Scientist: The target is a class I SAM-dependent methyltransferase from Cyanophyceae, possibly just one domain: MAKIIIHEVIKTVSTIAEIPQTQALSIYNADIDDAFYQVLHQRNLYICSTFSPEFKPGSEMRPRVFCQDLENLTFADETFDIVITEDIFEHVRNHQQGFKEVHRILKPGSYHIFTVPCNFDRETIVRVDTSGKEDIHLLPPEYHGDKIRGKILAYRTFGIDIFDLLKNIGFVTKIDFSNYLDRKNGIFDSYVFCSKKV

The starting design is an 85-residue minibinder: SFKDRFIEIAEELLDDDTVKELLELYLSFVDAVEKGEVSDIKPDEINSRNSAVFIDFLKENTGLTLKEIAKLMKQLIKIFKRIDQ

In silico complex, binder last:
Amino acid sequence: MAKIIIHEVIKTVSTIAEIPQTQALSIYNADIDDAFYQVLHQRNLYICSTFSPEFKPGSEMRPRVFCQDLENLTFADETFDIVITEDIFEHVRNHQQGFKEVHRILKPGSYHIFTVPCNFDRETIVRVDTSGKEDIHLLPPEYHGDKIRGKILAYRTFGIDIFDLLKNIGFVTKIDFSNYLDRKNGIFDSYVFCSKKV
Amino acid sequence: SFKDRFIEIAEELLDDDTVKELLELYLSFVDAVEKGEVSDIKPDEINSRNSAVFIDFLKENTGLTLKEIAKLMKQLIKIFKRIDQ
Repeated sequence: MAKIIIHEVIKTVSTIAEIPQTQALSIYNADIDDAFYQVLHQRNLYICSTFSPEFKPGSEMRPRVFCQDLENLTFADETFDIVITEDIFEHVRNHQQGFKEVHRILKPGSYHIFTVPCNFDRETIVRVDTSGKEDIHLLPPEYHGDKIRGKILAYRTFGIDIFDLLKNIGFVTKIDFSNYLDRKNGIFDSYVFCSKKV
Repeated sequence: SFKDRFIEIAEELLDDDTVKELLELYLSFVDAVEKGEVSDIKPDEINSRNSAVFIDFLKENTGLTLKEIAKLMKQLIKIFKRIDQ
């Protein structure tokens, strides 16, 4: 799975880097993943983050690893050439605010490259209603686990209406539907989105 | 070409009325792009990566609901997976 996402990132970086090879790109990955670091650090300014309640947002928790909340990123406007979020936005409580923050920190004409669990034969399935003062589970809680973040609550499974959301925020989005990512438990499809800030 | 592969695969599935409708709409989209009637995409960018632009085209030119477009997308994705890039 990470191999296909890394390949798509490398393709996008290679396209941008057709401009003289002396130019470094600023790349932010909203996850801790050494595979991305090993490939992207060599020619680029690469930083990554995770969320931890023990640290102040924006602080360096350890070398190259920062504490960040996607709903309120501490980066300045128009800082990055590429932002990467691998299976993050289904876990962001206010995902619309998260996408707006990614849009804000991207340079004009620059890219958000991401994956989310999605089913394009339906609209987004809201799993947790966050509109009130208390969160209400509309469906049995679903957690996704990884080696770094542990078990993380999924708030939604994205549907075809994700394209309207991205467009309304200010992205022109490309997705290769032939580049399908199957999850081991097979619950939902995953594709690589390439969203350009316009 | 990508268009030629799309037509070839869709024609194998024409006994499905959804595939018939999808093919007609997709060819209308290709024609509109070639005439410069669709912003944000050039004719040489018509491939599997531009489905978001096609969804917008359908919404603006057909009166289809999002649910109806989702049914078409199910068949579109099936065909795209068979083009085998």

Where do they meet?

Colleague: The binder's third and fourth helices cover a hydrophobic patch formed by target Phe120, Ile160, Phe163 and Phe177, with Asp121, Asp164 and Lys167 around its rim. A binder loop runs alongside the target strand bearing Ile175. All structures and outcomes here come from computation, and none has been measured.

Scientist: Each round alters the binder and is compared with the working design, the best so far. What does Ile55Val do?

Colleague: Predicted binding is reduced. Ile55, in the third helix, rests on target Ile160 and Phe163, and the variant has no reliable placement. Valine, a carbon shorter, probably underfills that space.

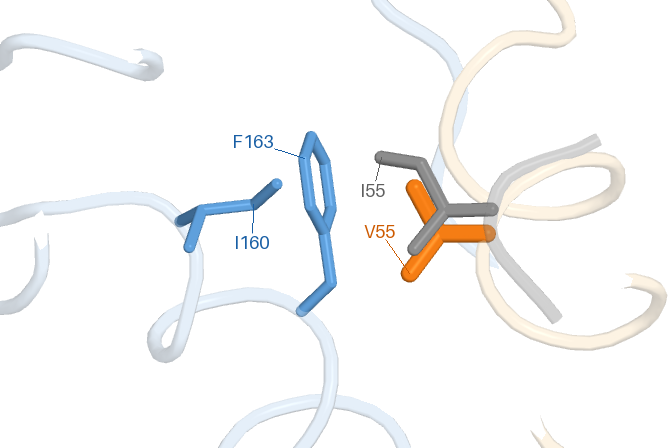
Ile55Val beside target Ile160 and Phe163, with the old side chain gray, the new one orange and target residues blue. In every panel, a dashed line is a polar contact in that particular model; some don't hold up in repeat predictions, and the text doesn't count them.

Scientist: And Arg49Ala + Met73Leu?

Colleague: They reduce predicted binding, leaving the pose uncertain. Arg49, in the loop, forms salt bridges with target Glu8 and Asp176, while Met73, in the fourth helix, touches target Ile160 and Phe177. Either change could be responsible.

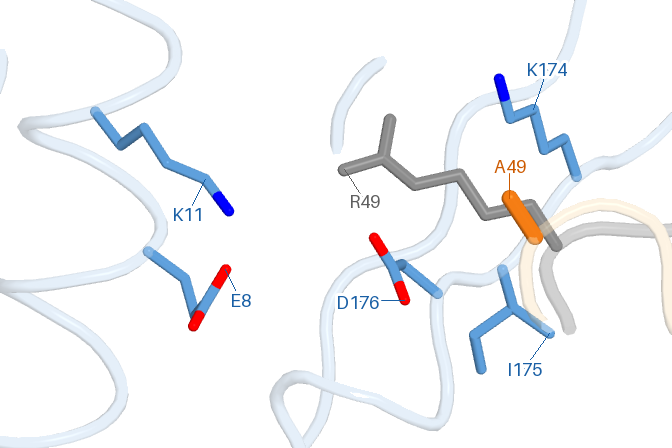
Arg49Ala with target Glu8, Lys11, Ile175 and Asp176.

Scientist: How about Ser48Asp + Glu60Arg?

Colleague: Predicted binding is reduced, with no dependable pose. Ser48 hydrogen-bonds to target Asp176, and Glu60 grazes target Lys167. Each substitution could bring like charges together.

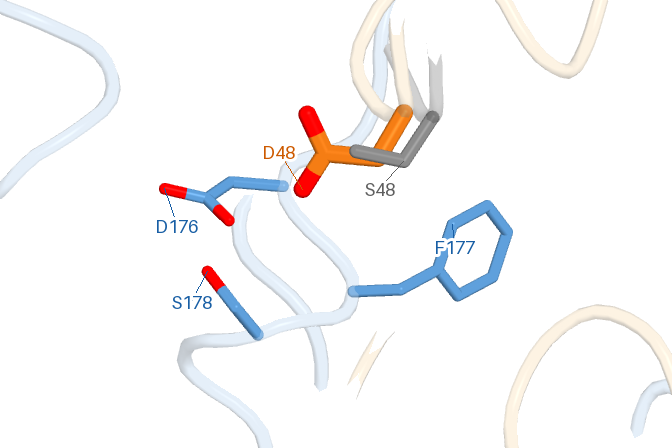
Ser48Asp near target Asp176 and Phe177.

Scientist: What about Glu45Asp + Asn50Leu, both in the loop?

Colleague: Predicted binding is essentially unchanged. Asp45 gains a salt bridge to target Lys174, and Leu50 settles on Phe177. However, binder Ser48 loses its hydrogen bond and Arg49 its backbone bond to target Ile175, so gains and losses may cancel. The starting design stays.

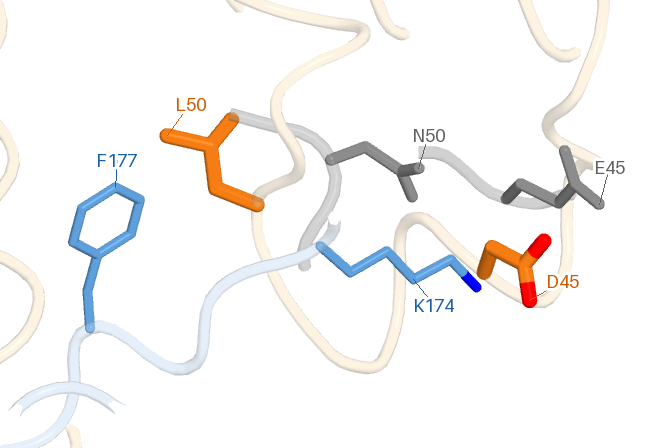
Glu45Asp + Asn50Leu with target Lys174 and Phe177.

Scientist: What follows from Lys74Ile?

Colleague: Reduced predicted binding, and no clear docking position. Lys74, in the fourth helix, lies against target Asp121, which plausibly prefers a flexible, positive neighbour to a branched hydrocarbon.

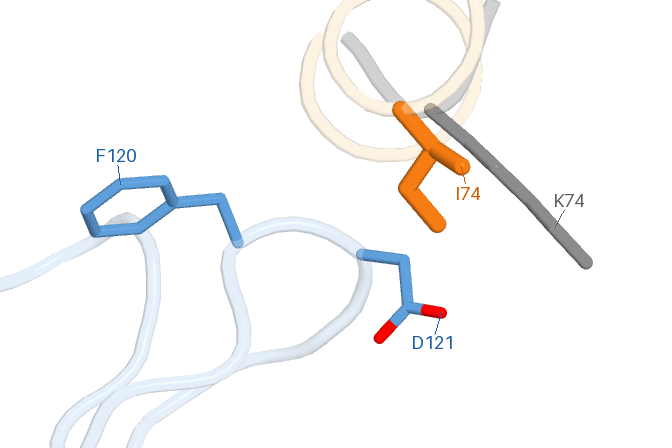
Lys74Ile, laid onto the earlier pose, near target Phe120 and Asp121.

Scientist: And Ser51Val + Asp56Leu, in the third helix?

Colleague: Predicted binding is greatly improved, and this becomes the working design. Val51 keeps serine's contact with target Phe177 and also reaches Ile175. Leu56 gives up a salt bridge to target Lys167 but lies against it and Asp164, removing a like-charge pairing with the latter. Binder Asp40 now pairs with Lys167. Extra hydrophobic burial may explain the gain, though neither substitution is tested alone.

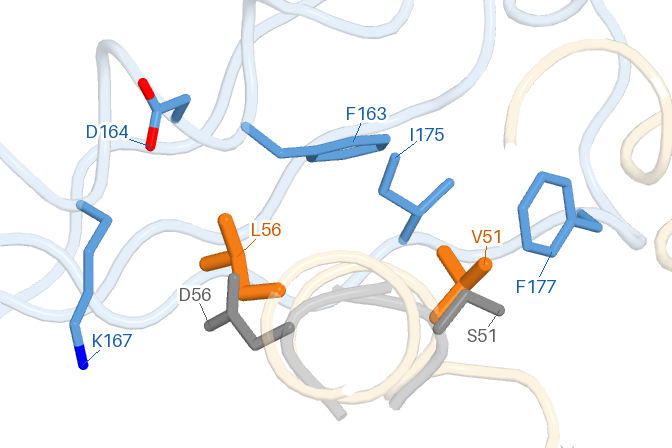
Ser51Val + Asp56Leu among target Phe163, Asp164, Lys167, Ile175 and Phe177.

Scientist: What does Met73Ile do on that background?

Colleague: It sharply reduces predicted binding. Met73 now sits against target Phe120 and Ile160, whereas isoleucine only brushes Ile160. Methionine's long, unbranched chain seems to reach where isoleucine cannot.

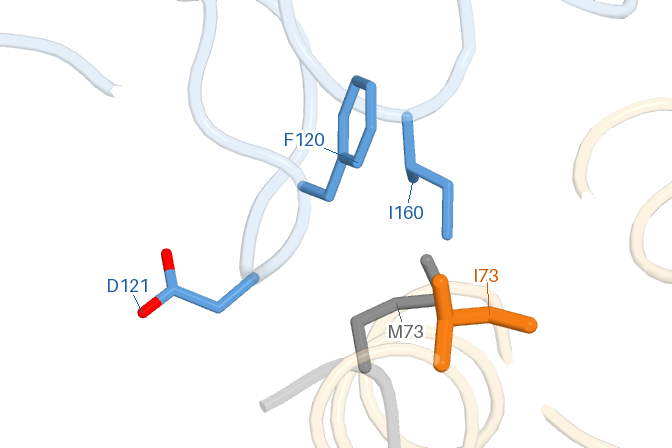
Met73Ile beside target Phe120 and Ile160.

Scientist: How does Lys59Phe + Lys74His fare?

Colleague: Predicted binding is greatly reduced, and no trustworthy pose emerges. Lys59 forms a salt bridge with target Asp164, and Lys74 with Asp121. Neither phenylalanine nor a mostly neutral histidine is likely to replace that attraction.

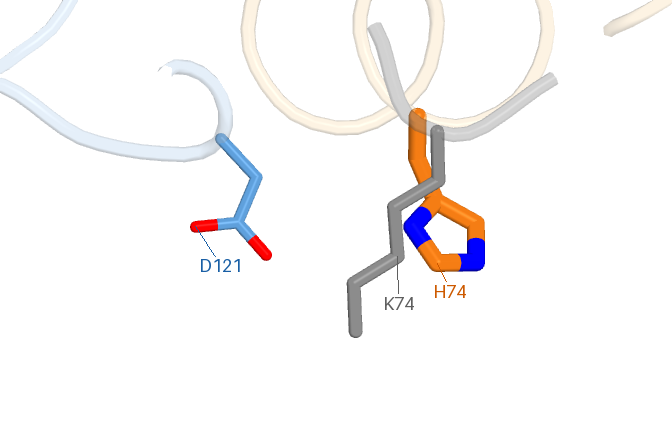
Lys74His, laid onto the earlier pose, beside target Asp121.

Scientist: And Ala52Ile + Phe80Ile?

Colleague: They bring a large reduction in predicted binding, with the placement unresolved. Ala52 nestles against target Phe163 and Thr173, and Phe80 against Phe177. Isoleucine may crowd the first spot or underfill the second.

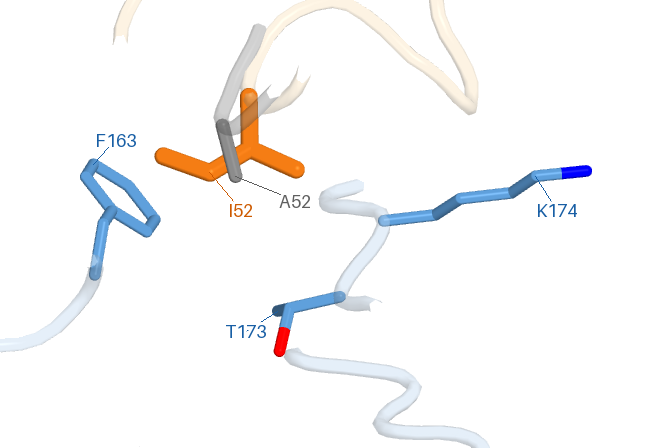
Ala52Ile, laid onto the earlier pose, near target Phe163 and Thr173.

Scientist: What happens with Arg49Ser + Ala70Leu?

Colleague: Predicted binding is heavily reduced, and the pose is unreliable. Serine cannot reproduce arginine's salt bridge to target Glu8. Ala70, in the fourth helix, fits against target Asp121 and Ile160, where leucine may be too bulky. Their effects cannot be separated here.

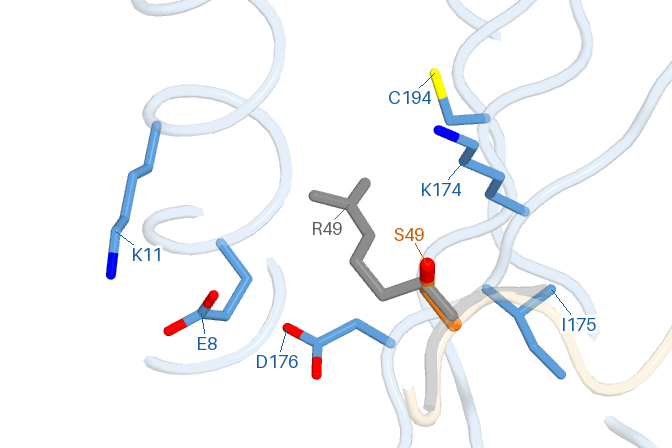
Arg49Ser with target Glu8, Lys174 and Ile175.

Scientist: What about Glu45Arg + Ala52Pro?

Colleague: Predicted binding is much reduced. Position 45 has no lasting target contact either way. The binder shifts, with Pro52 meeting target Phe120, Phe163, Ile175 and Tyr191, and Arg49 losing its backbone bond to Ile175. Proline lacks an amide hydrogen and may distort the third helix.

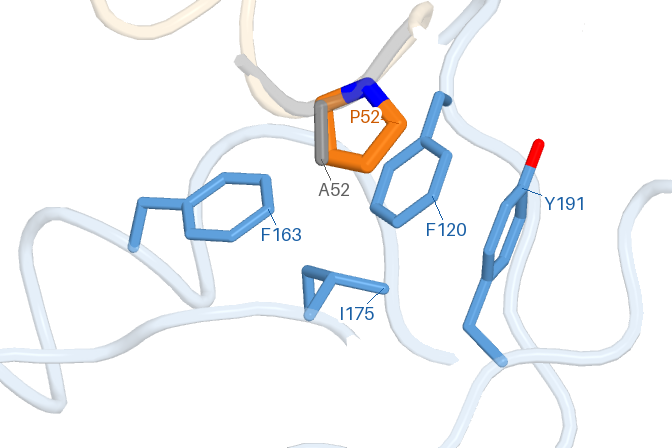
Ala52Pro, with the old binder laid onto the new pose, among target Phe120, Phe163, Ile175 and Tyr191.

Scientist: And Arg49Gly alone?

Colleague: It improves predicted binding and joins the working design. The salt bridge to target Glu8 disappears, but so does a like-charge approach to Lys11, while the backbone hydrogen bond to Ile175 survives. That bond appears to matter more than arginine's side chain.

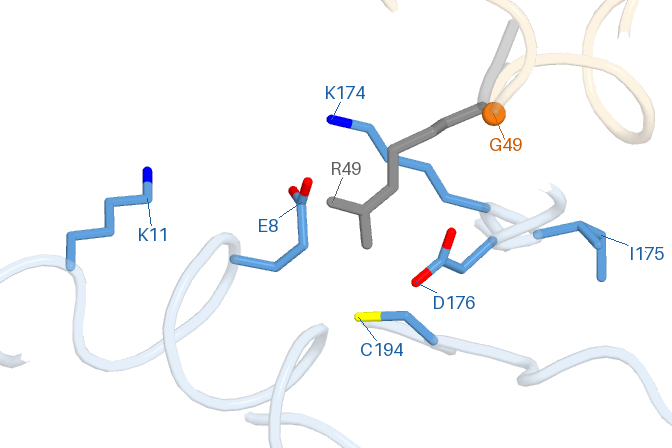
Arg49Gly near target Glu8, Lys11 and Ile175.

Scientist: How about Leu56Gln + Met73Lys?

Colleague: Predicted binding is strongly reduced, without a credible pose. Glutamine makes position 56, beside target Asp164 and Lys167, more polar. Lysine would put a charge against target Phe120 and Ile160, which looks costlier, though that is an inference.

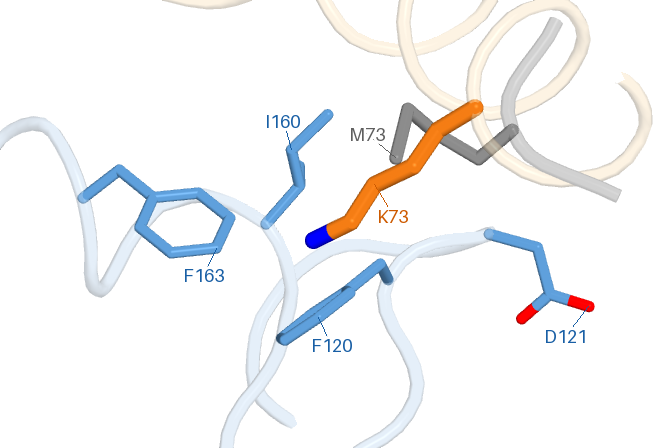
Met73Lys, laid onto the earlier pose, near target Phe120, Ile160 and Phe163.

Scientist: What comes of Gly49Gln + Leu56Asp?

Colleague: Improved predicted binding, so both enter the working design. Gln49 keeps the backbone bond and adds side-chain contact with target Lys174 and Ile175. Asp56 restores the salt bridge to Lys167, despite nearby Asp164, and binder Leu66 regains target Glu123 and Ile160. The credit cannot be divided, but leucine is evidently dispensable at 56.

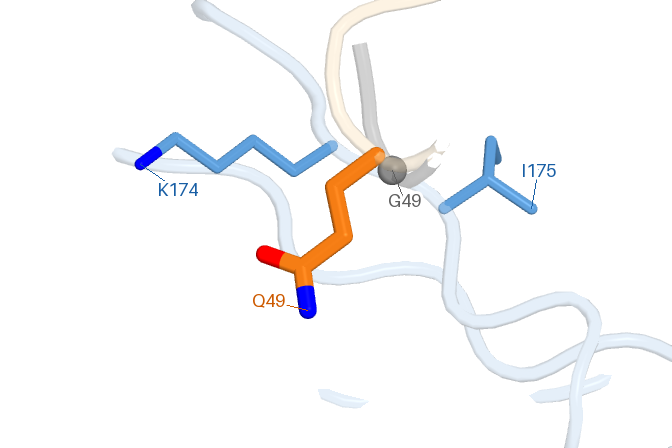
Gly49Gln against target Lys174 and Ile175.

Scientist: And Gln49Lys?

Colleague: Predicted binding stays about level. Lysine drops the contact with target Lys174 but still touches Ile175 and keeps the backbone bond, again suggesting latitude in this side chain. Gln49 stays.

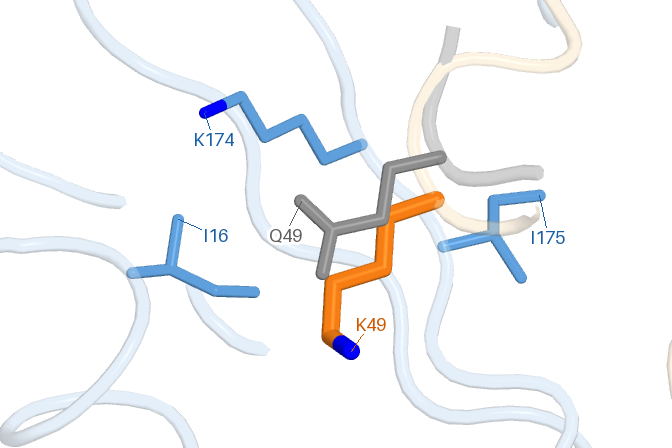
Gln49Lys near target Lys174 and Ile175.

Scientist: What does Ala70Val + Met73Glu give?

Colleague: Greatly reduced predicted binding and an undetermined pose. Valine adds bulk where alanine meets target Asp121 and Ile160. Glutamate would replace methionine's hydrophobic contact with a negative charge near Asp121. Either could be costly.

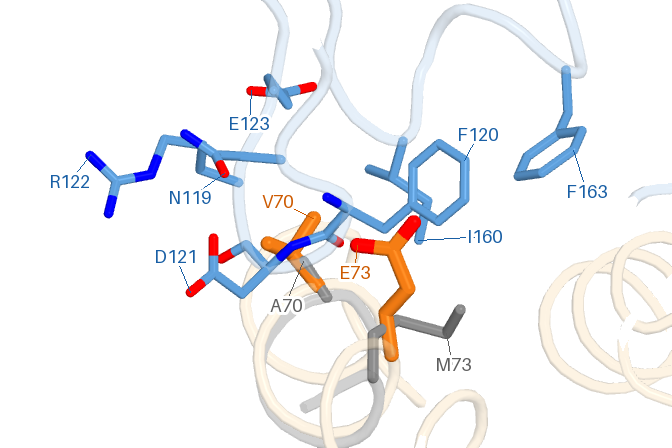
Ala70Val + Met73Glu, laid onto the earlier pose, near target Phe120, Asp121 and Ile160.

Scientist: And Lys67Glu + Ala70Leu?

Colleague: Predicted binding is steeply reduced, with no convincing placement. Lys67 lies against target Glu123, which glutamate could repel. Leucine may also crowd position 70, although that position is never changed alone.

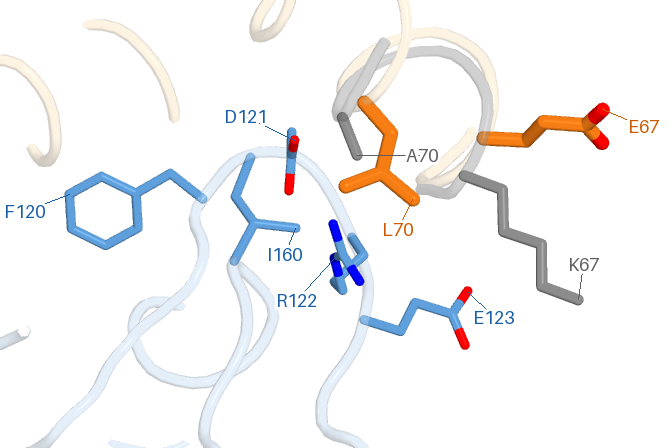
Lys67Glu + Ala70Leu near target Asp121, Glu123 and Ile160.

Scientist: How does Gln49Met + Lys59His turn out?

Colleague: The pair markedly reduces predicted binding. Met49 only skims target Ile175, without the backbone bond, and His59 hardly reaches Asp164, losing the salt bridge. Binder Ile77 and Lys81 also leave target Tyr191, so the disturbance spreads along the interface.

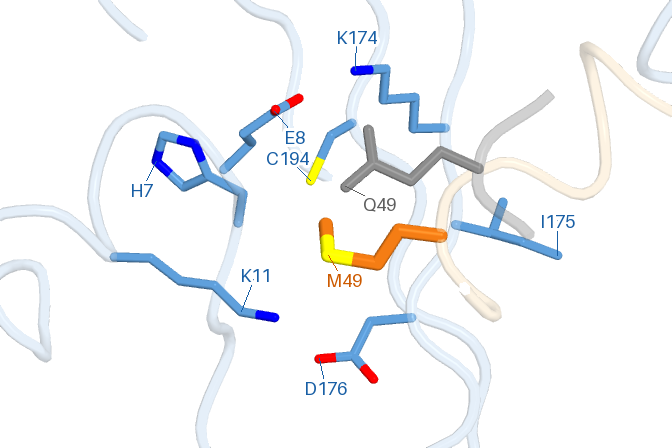
Gln49Met near target Lys174 and Ile175.

Scientist: Which design is best overall?

Colleague: The one from the Gly49Gln + Leu56Asp round: SFKDRFIEIAEELLDDDTVKELLELYLSFVDAVEKGEVSDIKPDEINSQNVAVFIDFLKENTGLTLKEIAKLMKQLIKIFKRIDQ

It differs from the start by Arg49Gln + Ser51Val. Its predicted binding is greatly improved, and its modelled interface is confident.

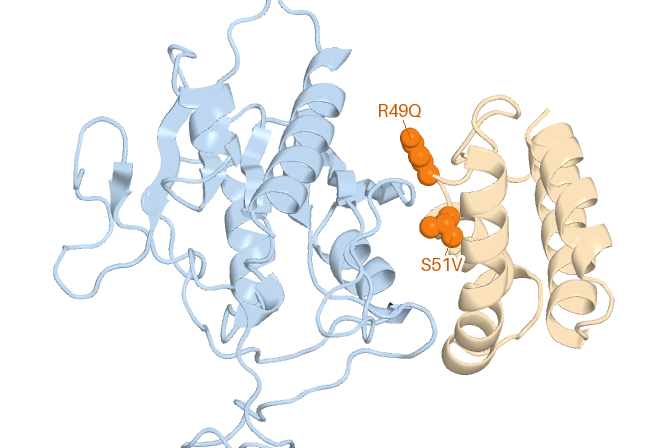
The whole final complex, target pale blue and binder pale orange, with side chains that differ from the start as orange spheres.

Scientist: So what does this target want from a binder?

Colleague: The predictions favor closely fitted hydrophobic side chains over target Phe120, Ile160, Phe163 and Phe177. Binder Ile55 and Met73 have the clearest support, since even conservative replacements reduce predicted binding. Val51, Leu66, Ile69, Ile77 and Phe80 complete that surface, and Lys81 rests on target Tyr180 and Tyr191. Small alanines seem to suit 52 and 70, though that evidence comes from paired substitutions.

At the rim, they favor binder lysines at 59, 67 and 74, toward target Asp164, Glu123 and Asp121. Position 56 accommodates aspartate or leucine beside target Lys167. Position 49 can be glycine, glutamine or lysine, each keeping the backbone bond to target Ile175. They argue against shortening 55, branching or charging 73, adding bulk at 52 or 70, placing proline at 52, and removing the rim's positive charges.